Designing a nanobody against a DUF559 domain-containing protein

The target is a DUF559 domain-containing protein from Betaproteobacteria: MQRISPQSRNFSRQLRSKMTDAESHLWRRLRGRQIDGLKFRRQHPVGKFILDFACIEVKLAIEVHGGQHGELLTSDRTRTEWLEQQGWKILRFWNNEVLQNTGDVVEQIHRTITVSLNLNTPSP

The binder starts as this nanobody, numbered sequentially like the target: QVQLVESGGGLVQAGGSLKVSCAASGRTSSILIMAWFRQAPGKEREFVSGIIWSGLTLYADSVKGRFTISRDNTKNTVSLQMDSLKPEDTAVYYCAAFTLETGPGGRYTPKQYWGQGTQVTVSS

A model of the two together, with the target as the first chain:
């Protein structure tokens, strides 16, 4: 795969159009540079993996899991380790957290970014 | 838990250079940012420089071009090279780590850890 093809762009577009309800709820809060002016992308490829949501500027990935009692599978640990070696930070939320507590999920994402970009001095 | 140990402070003449270092131990994989703050007598603690998980560096305007932050991930050590020092750089320099840790229920909780500080004195 030496170059980006129109088929590759169309495939990425198709994946973005098939988001779950939880992913759609979260995307409405991430899109349009709503969080500190940072651009999030959906279904962003990094190496052989596809991230649910990614902010490339700070290498922050957000992943929404479909299980109720999601266990981190061995393949997920290998994926996470590889992505972290590439400088990515990964936050994971369950579908029910996103649907039931969207504002809290967004706040957790926002605090991660705020700590990273605007070091407000927390004083003892 | 994260523990931070600073080293390298001291007395230096104006125009001189000094390097302070901070070694992190414990749950270092949870660290989002390693940073330096400073506090001069009678003043509030202020941000000096930081480095986030992706390697992006941040500097206060007052130190840009004179101070350089670097990180050695194999040793979990962050260093601040301070060049062209001025008497107004005199302060206690604190290393800080800002983490994102998973608490009960899987919720991401920001935490902060501070070293005990190292004195830097710049004589005129």
């Amino acid at each position: 795969m030496q170059r980006i093809s129109p088929q590759s762009r169309n495939f990425s577009r198709q994946l973005r159009s098939k988001m779950t309800d939880a992913e759609s709820h979260l995307w409405r809060r991430l899109r349009g540079r709503q969080i500190d002016g940072l651009k999030f992308r959906r279904q962003h490829p990094v190496g052989k993996f596809i991230l649910d949501f990614a902010c490339i500027e700070v290498k922050l990935a957000i992943e929404v899991h479909g299980g109720q009692h999601g266990e981190l599978l061995t393949s997920d640990r290998t994926r996470t380790e590889w992505l972290e070696q590439q400088g990515w930070k990964i936050l994971r939320f369950w579908n029910n957290e996103v649907l039931q507590n969207t504002g809290d999920v967004v706040e957790q994402i926002h605090r991660t970014i705020t700590v990273s970009l605007n070091l407000n001095t927390p004083s003892p | 838990q994260v523990q931070l140990v600073e080293s390298g402070g001291g007395l230096v003449q104006a125009g001189g250079s000094l390097k302070v270092s901070c070694a992190a131990s414990g749950r270092t994989s949870s660290i989002l940012i390693m940073a330096w703050f400073r506090q001069a007598p009678g003043k509030e603690r202020e941000f000096v420089s930081g480095i986030i998980w992706s390697g992006l560096t941040l500097y206060a305007d007052s130190v840009k071009g004179r101070f350089t932050i670097s990180r050695d991930n194999t040793k979990n050590t962050v260093s601040l090279q301070m060049d062209s020092l001025k008497p107004e750089d005199t302060a206690v320099y604190y290393c800080a780590a800002f983490t994102l840790e998973t608490g009960p229920g899987g919720r991401y909780t920001p935490k902060q850890y501070w070293g005990q500080g190292t004195q830097v004195t710049v004589s005129s």

Every structure and binding outcome here is a computed prediction, and none has been measured.

1. What happens with S to T at binder position 54 in CDR2, plus P to D at position 110 in CDR3? The pair is predicted to destabilize the complex greatly. S54 rested against target K59 and P110 against target R111, but the variant cannot be placed reliably, so neither mutation can be singled out. The starting design remains the current lead.

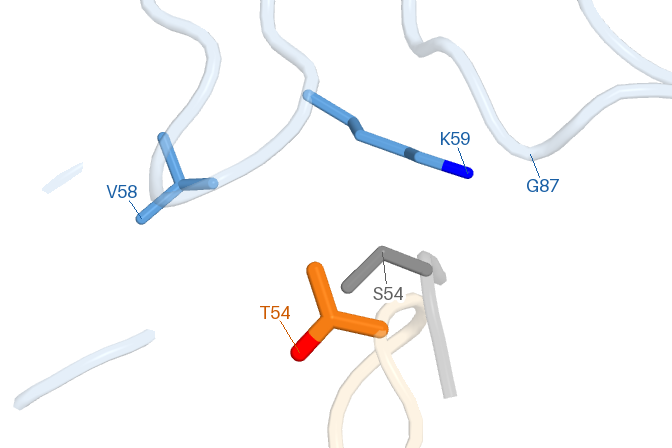
S to T at position 54 near target V58, K59 and G87, with the old side chain gray, the new one orange and target residues blue. The close-ups each come from a single predicted structure, whose polar contacts are dashed; a bond that most other predictions lack is treated as absent in the text.

2. How does CDR2 take W to E at position 53 and S to Q at position 54? Predicted binding is far weaker. Binder W53 lay against target V58, L60, K89, T112 and S116 and hydrogen-bonded to the backbone of V58 and K59. Glutamate probably cannot replace that broad ring, though the variant's placement is uncertain and Q54 may share the blame.

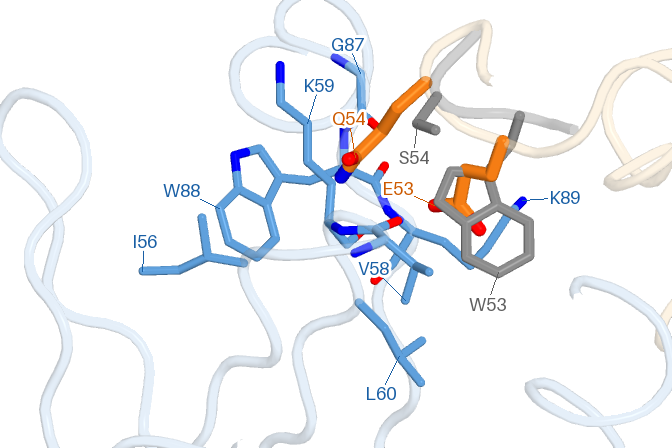
W to E at position 53 and S to Q at position 54, laid onto the earlier pose near target V58, K59, L60 and K89.

3. What about M to T at position 34 in CDR1, with L to K at position 58 in CDR2? This variant outperforms in silico and becomes the current lead. Neither residue at 34 has a lasting target contact. Binder K58 keeps leucine's contact with target L119, adds L117 and hydrogen-bonds to the L117 backbone. Lysine's greasy stem and polar tip plausibly suit this spot, although the two mutations are not separated.

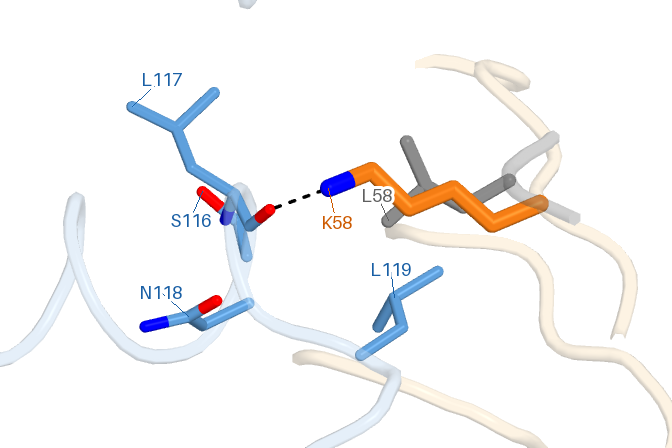
L to K at position 58, beside target L117 and L119.

4. Does I to H at position 52 in CDR2 help? The variant is less likely to bind, by the model. Isoleucine touched target S116 and L119, whereas histidine turns to target V58, which binder W53 no longer reaches. The polar ring seems a poorer fit than a branched hydrocarbon.

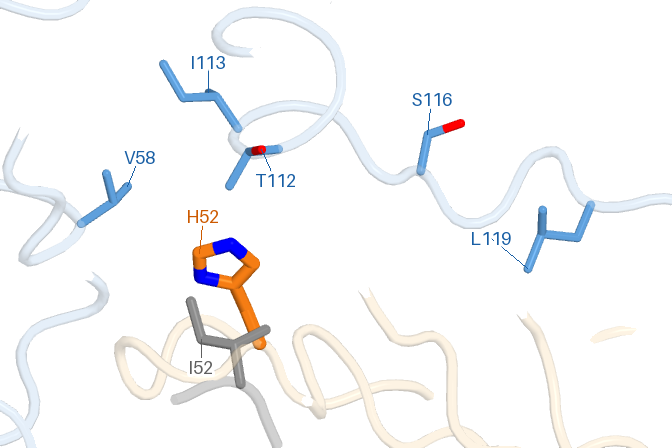
I to H at position 52, near target V58, S116 and L119.

5. What follows from L to V at position 56 in CDR2 and Y to F at position 108 in CDR3? The design is predicted to bind worse. Position 56 only grazes the target either way. Binder Y108 lay against target L91 and F93 and hydrogen-bonded to the R92 backbone, while F108 sits against target D104 and Q108. The pose moves, and binder W53 leaves target V58 and L60. Losing the hydroxyl anchor is a plausible cause, though it is not tested alone.

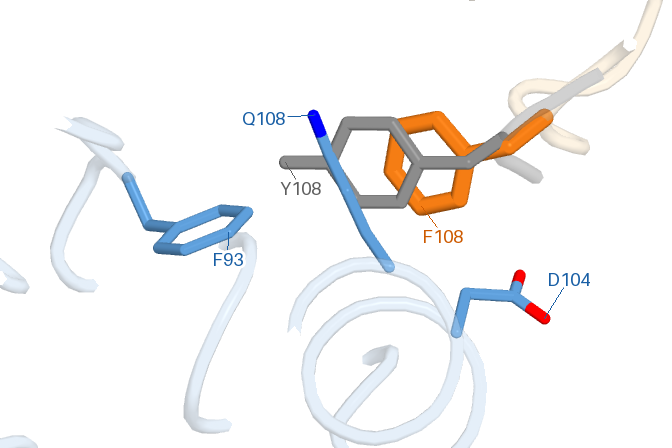
Y to F at position 108 near target F93, D104 and Q108, with the old binder laid onto the new pose.

6. Is K to F at position 58 in CDR2 an improvement? It underperforms the current lead in silico. Phenylalanine keeps no stable contact, giving up target L117 and L119 and the backbone hydrogen bond. This suggests that reach and a hydrogen-bond donor count for more here than hydrophobic bulk.

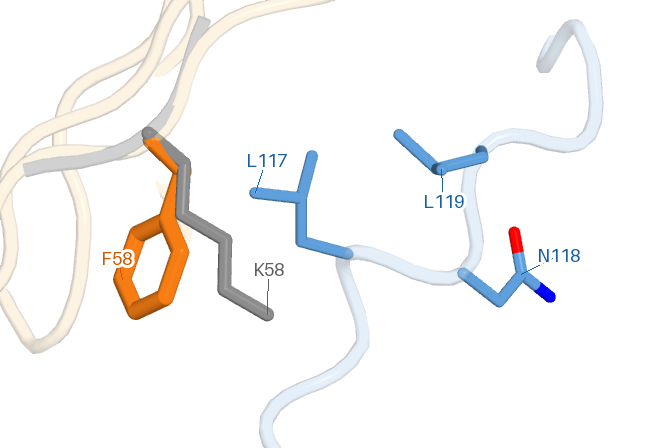
K to F at position 58, near target L117 and L119.

7. What do S to N at position 29 in CDR1 and G to E at position 105 in CDR3 do? Predicted binding is about the same, and neither is kept. Binder residue 29 bonds to target K89 through its backbone, which asparagine preserves. Residue 105 stays largely clear of the target before and after.

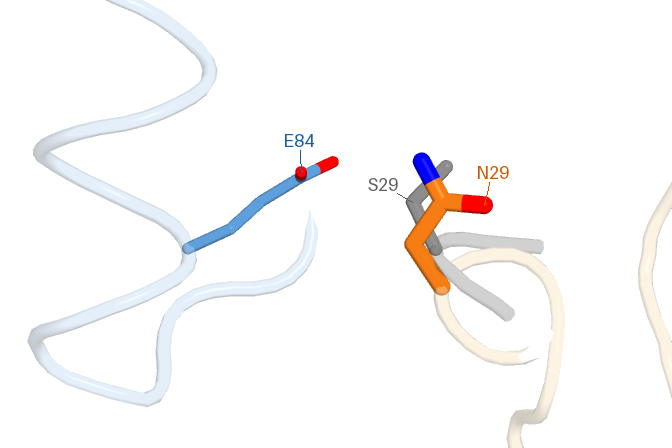
S to N at position 29, near target E84.

8. How about L to I at position 56 in CDR2, with T to G at position 102 in CDR3? Together they are predicted to stabilize the complex, giving a new current lead. Their own contacts do not explain it: residue 56 still only brushes target E57 and V58, and residue 102 has no persistent partner. Elsewhere, binder P104 gains target R92 and F93, and the backbone of binder I31 bonds to target K89, though binder K58 loses its packing with target L117. The loops may be settling differently.

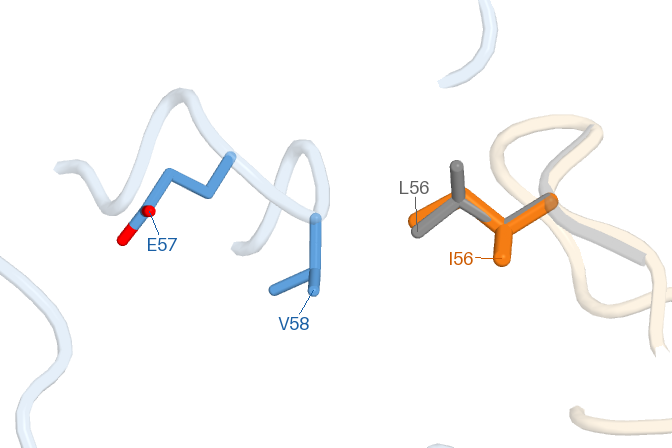
L to I at position 56, beside target E57 and V58.

9. What comes of I to R at position 33 in CDR1, with G to T at position 102 in CDR3? Predicted binding hardly changes, so the current lead stays. Binder I33 touched target V115 and L119. Arginine keeps L119 and hydrogen-bonds to T121 and the backbone of V115 and N118. The restored T102 still has no regular contact, but binder I31, I52 and P104 lose touch with target K89, L119 and R92, respectively. Gains and losses may cancel.

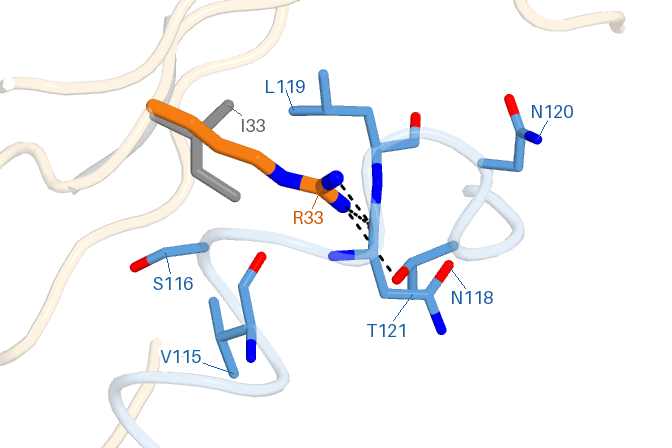
I to R at position 33, among target V115, N118, L119 and T121.

10. What does P to I at position 110 in CDR3 bring? Predicted binding is stronger, and this becomes the current lead. Proline touched only target R111, while isoleucine also reaches V115, probably covering more of the helix's nonpolar surface. Binder F98 gains V115 too, and binder I52 and K58 gain target L117, although some other contacts lapse.

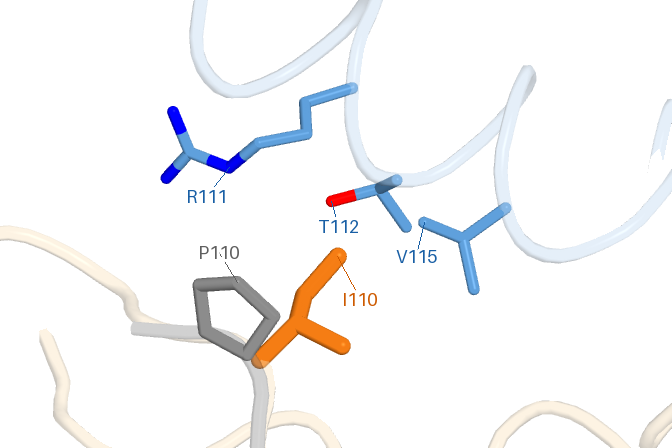
P to I at position 110, beside target R111, T112 and V115.

11. And I to F at that same position, 110? The variant is predicted to bind worse. Phenylalanine keeps target R111 and V115 and adds T112, but binder F98 loses V115, and binder I52 and K58 lose target L117. Despite some new contacts elsewhere, the larger ring appears to unsettle the fit that isoleucine allowed.

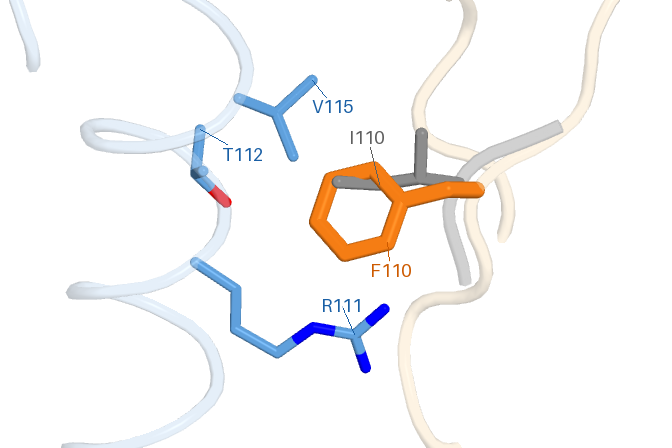
I to F at position 110, beside target R111, T112 and V115.

12. How does CDR2 respond to W to L at position 53 and K to L at position 58? By the model, this design is much less likely to bind, and its position on the target is uncertain. Leucine cannot make W53's hydrogen bonds or match its spread across target V58, L60, W88, K89 and S116. Binder K58 had touched target L117, but the starting design managed with L58, so the tryptophan is the likelier loss.

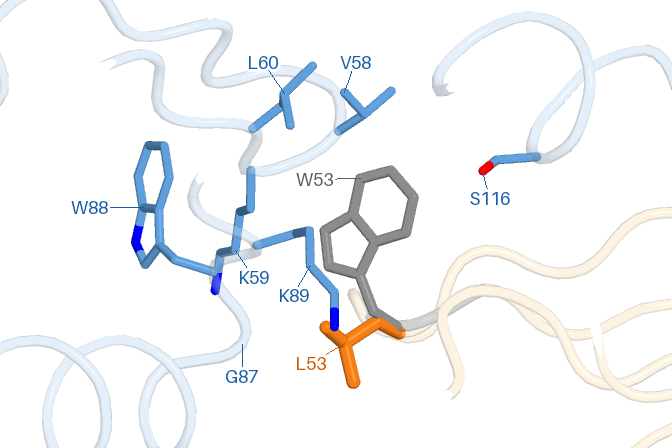
W to L at position 53, laid onto the earlier pose near target V58, L60, W88 and K89.

13. What if CDR3 takes P to K at position 104 and R to N at position 107? The variant performs about equally in silico and is not adopted. Binder residue 104 trades target R92 and F93 for H65, staying beside W94. Binder R107 formed salt bridges with target D104 and E107, while asparagine makes a backbone hydrogen bond to target Q108. The bridges seem dispensable here, perhaps because removing the arginine also relieves repulsion from target R111.

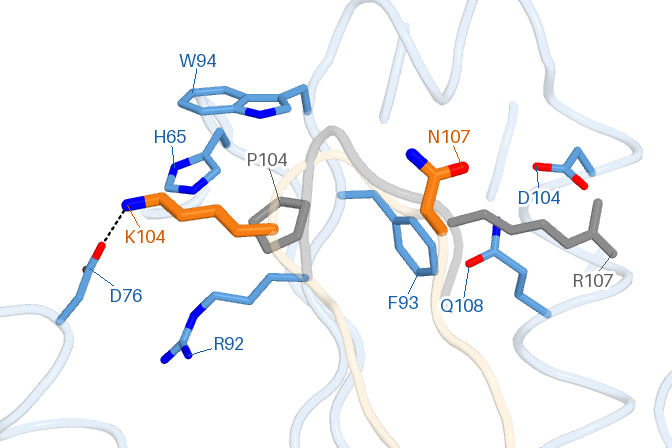
P to K at position 104 and R to N at position 107, near target H65, W94, D104 and Q108.

14. How does I to D at position 110 in CDR3 fare? It is predicted to destabilize the complex severely. Aspartate loses target V115 and only skims R111, forming no salt bridge despite the opposite charge. Binder F98 also loses V115. The site apparently needs nonpolar cover, which may help explain trial 1 as well.

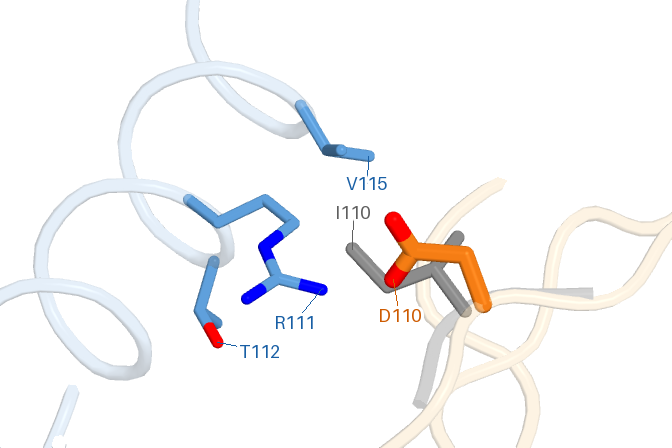
I to D at position 110, near target R111 and V115.

15. Does G to K at position 105 in CDR3 matter? Predicted binding is essentially unchanged, and glycine stays. Its backbone hydrogen bond to target E97 gives way to a glancing contact with target W94, with small rearrangements along the loop. Alongside trial 7, this suggests a position that tolerates either charge.

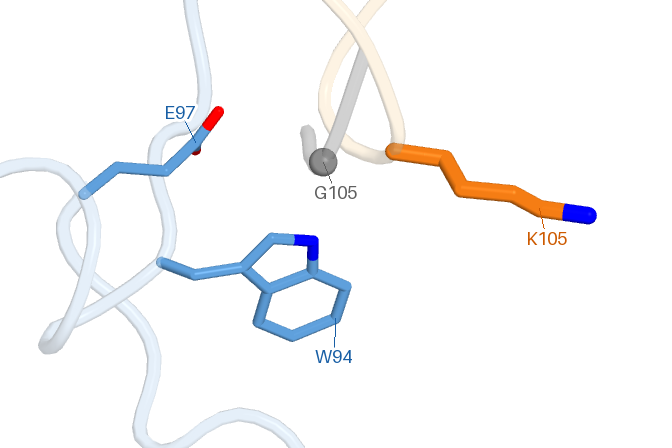
G to K at position 105, near target W94 and E97.

16. What about S to K at position 30 in CDR1? The variant is about as likely to bind, by the model, and is not kept. Both side chains merely brush target K89, so the added charge probably has little to act on.

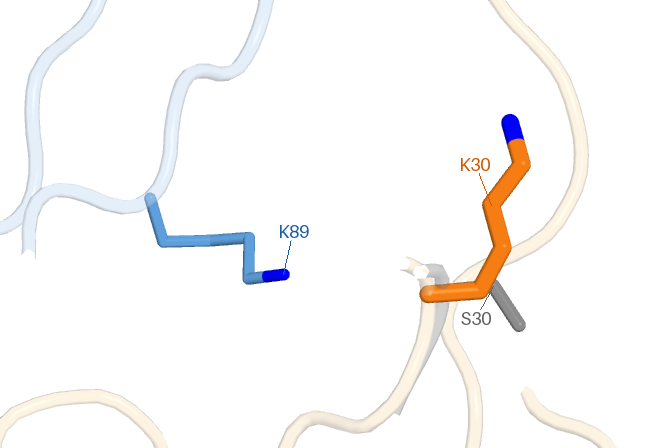
S to K at position 30, near target K89.

17. What results from L to Q at position 32 in CDR1 and I to S at position 110 in CDR3? The design is predicted to bind far worse. Binder residue 32 leaves target K89 and T112 for V115, and serine at 110 holds neither target R111 nor V115. Both mutations replace a hydrophobic side chain with a polar one, and either or both could be responsible.

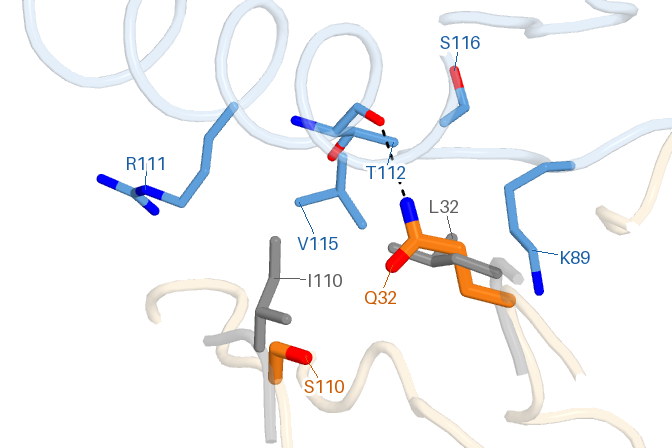
L to Q at position 32 and I to S at position 110, near target K89, R111, T112 and V115.

The best design comes from trial 10 and is predicted to bind far better than the start, with a confidently modelled interface. It carries M to T at position 34, L to I at position 56, L to K at position 58, T to G at position 102 and P to I at position 110.

Its sequence is: QVQLVESGGGLVQAGGSLKVSCAASGRTSSILITAWFRQAPGKEREFVSGIIWSGITKYADSVKGRFTISRDNTKNTVSLQMDSLKPEDTAVYYCAAFTLEGGPGGRYTIKQYWGQGTQVTVSS

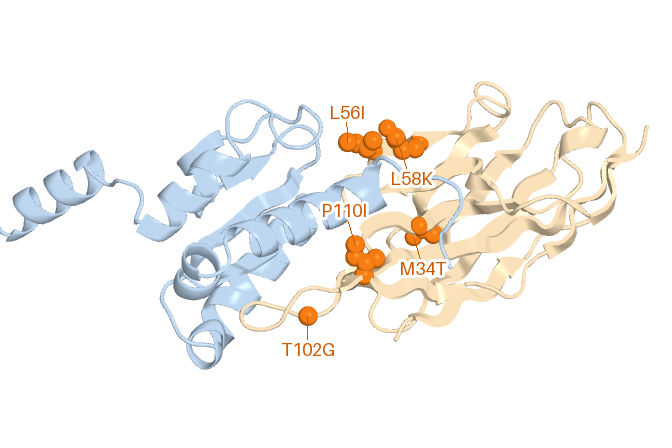
The whole final complex, with the target pale blue, the binder pale orange and side chains that differ from the start as orange spheres.

The predictions favor a binder that covers the target's helix from Q108 to L117 and the strands beside it. Binder W53 appears to supply a broad ring and hydrogen bonds around target V58, K59 and L60, and binder Y108 a ring and hydroxyl at target L91, R92 and F93. Both are worth keeping, as is binder L32 against target K89 and T112, though each was changed only alongside another mutation.

The clearest preferences are for a medium, branched hydrophobe at binder position 110 against target R111 and V115, isoleucine over histidine at 52, and lysine over phenylalanine at 58 near target L117. Binder positions 29, 30 and 105 look tolerant, and the salt bridges at 107 look optional. The predictions argue against small polar or acidic residues at 110, against shrinking W53, and against bulky rings at 58 or 110.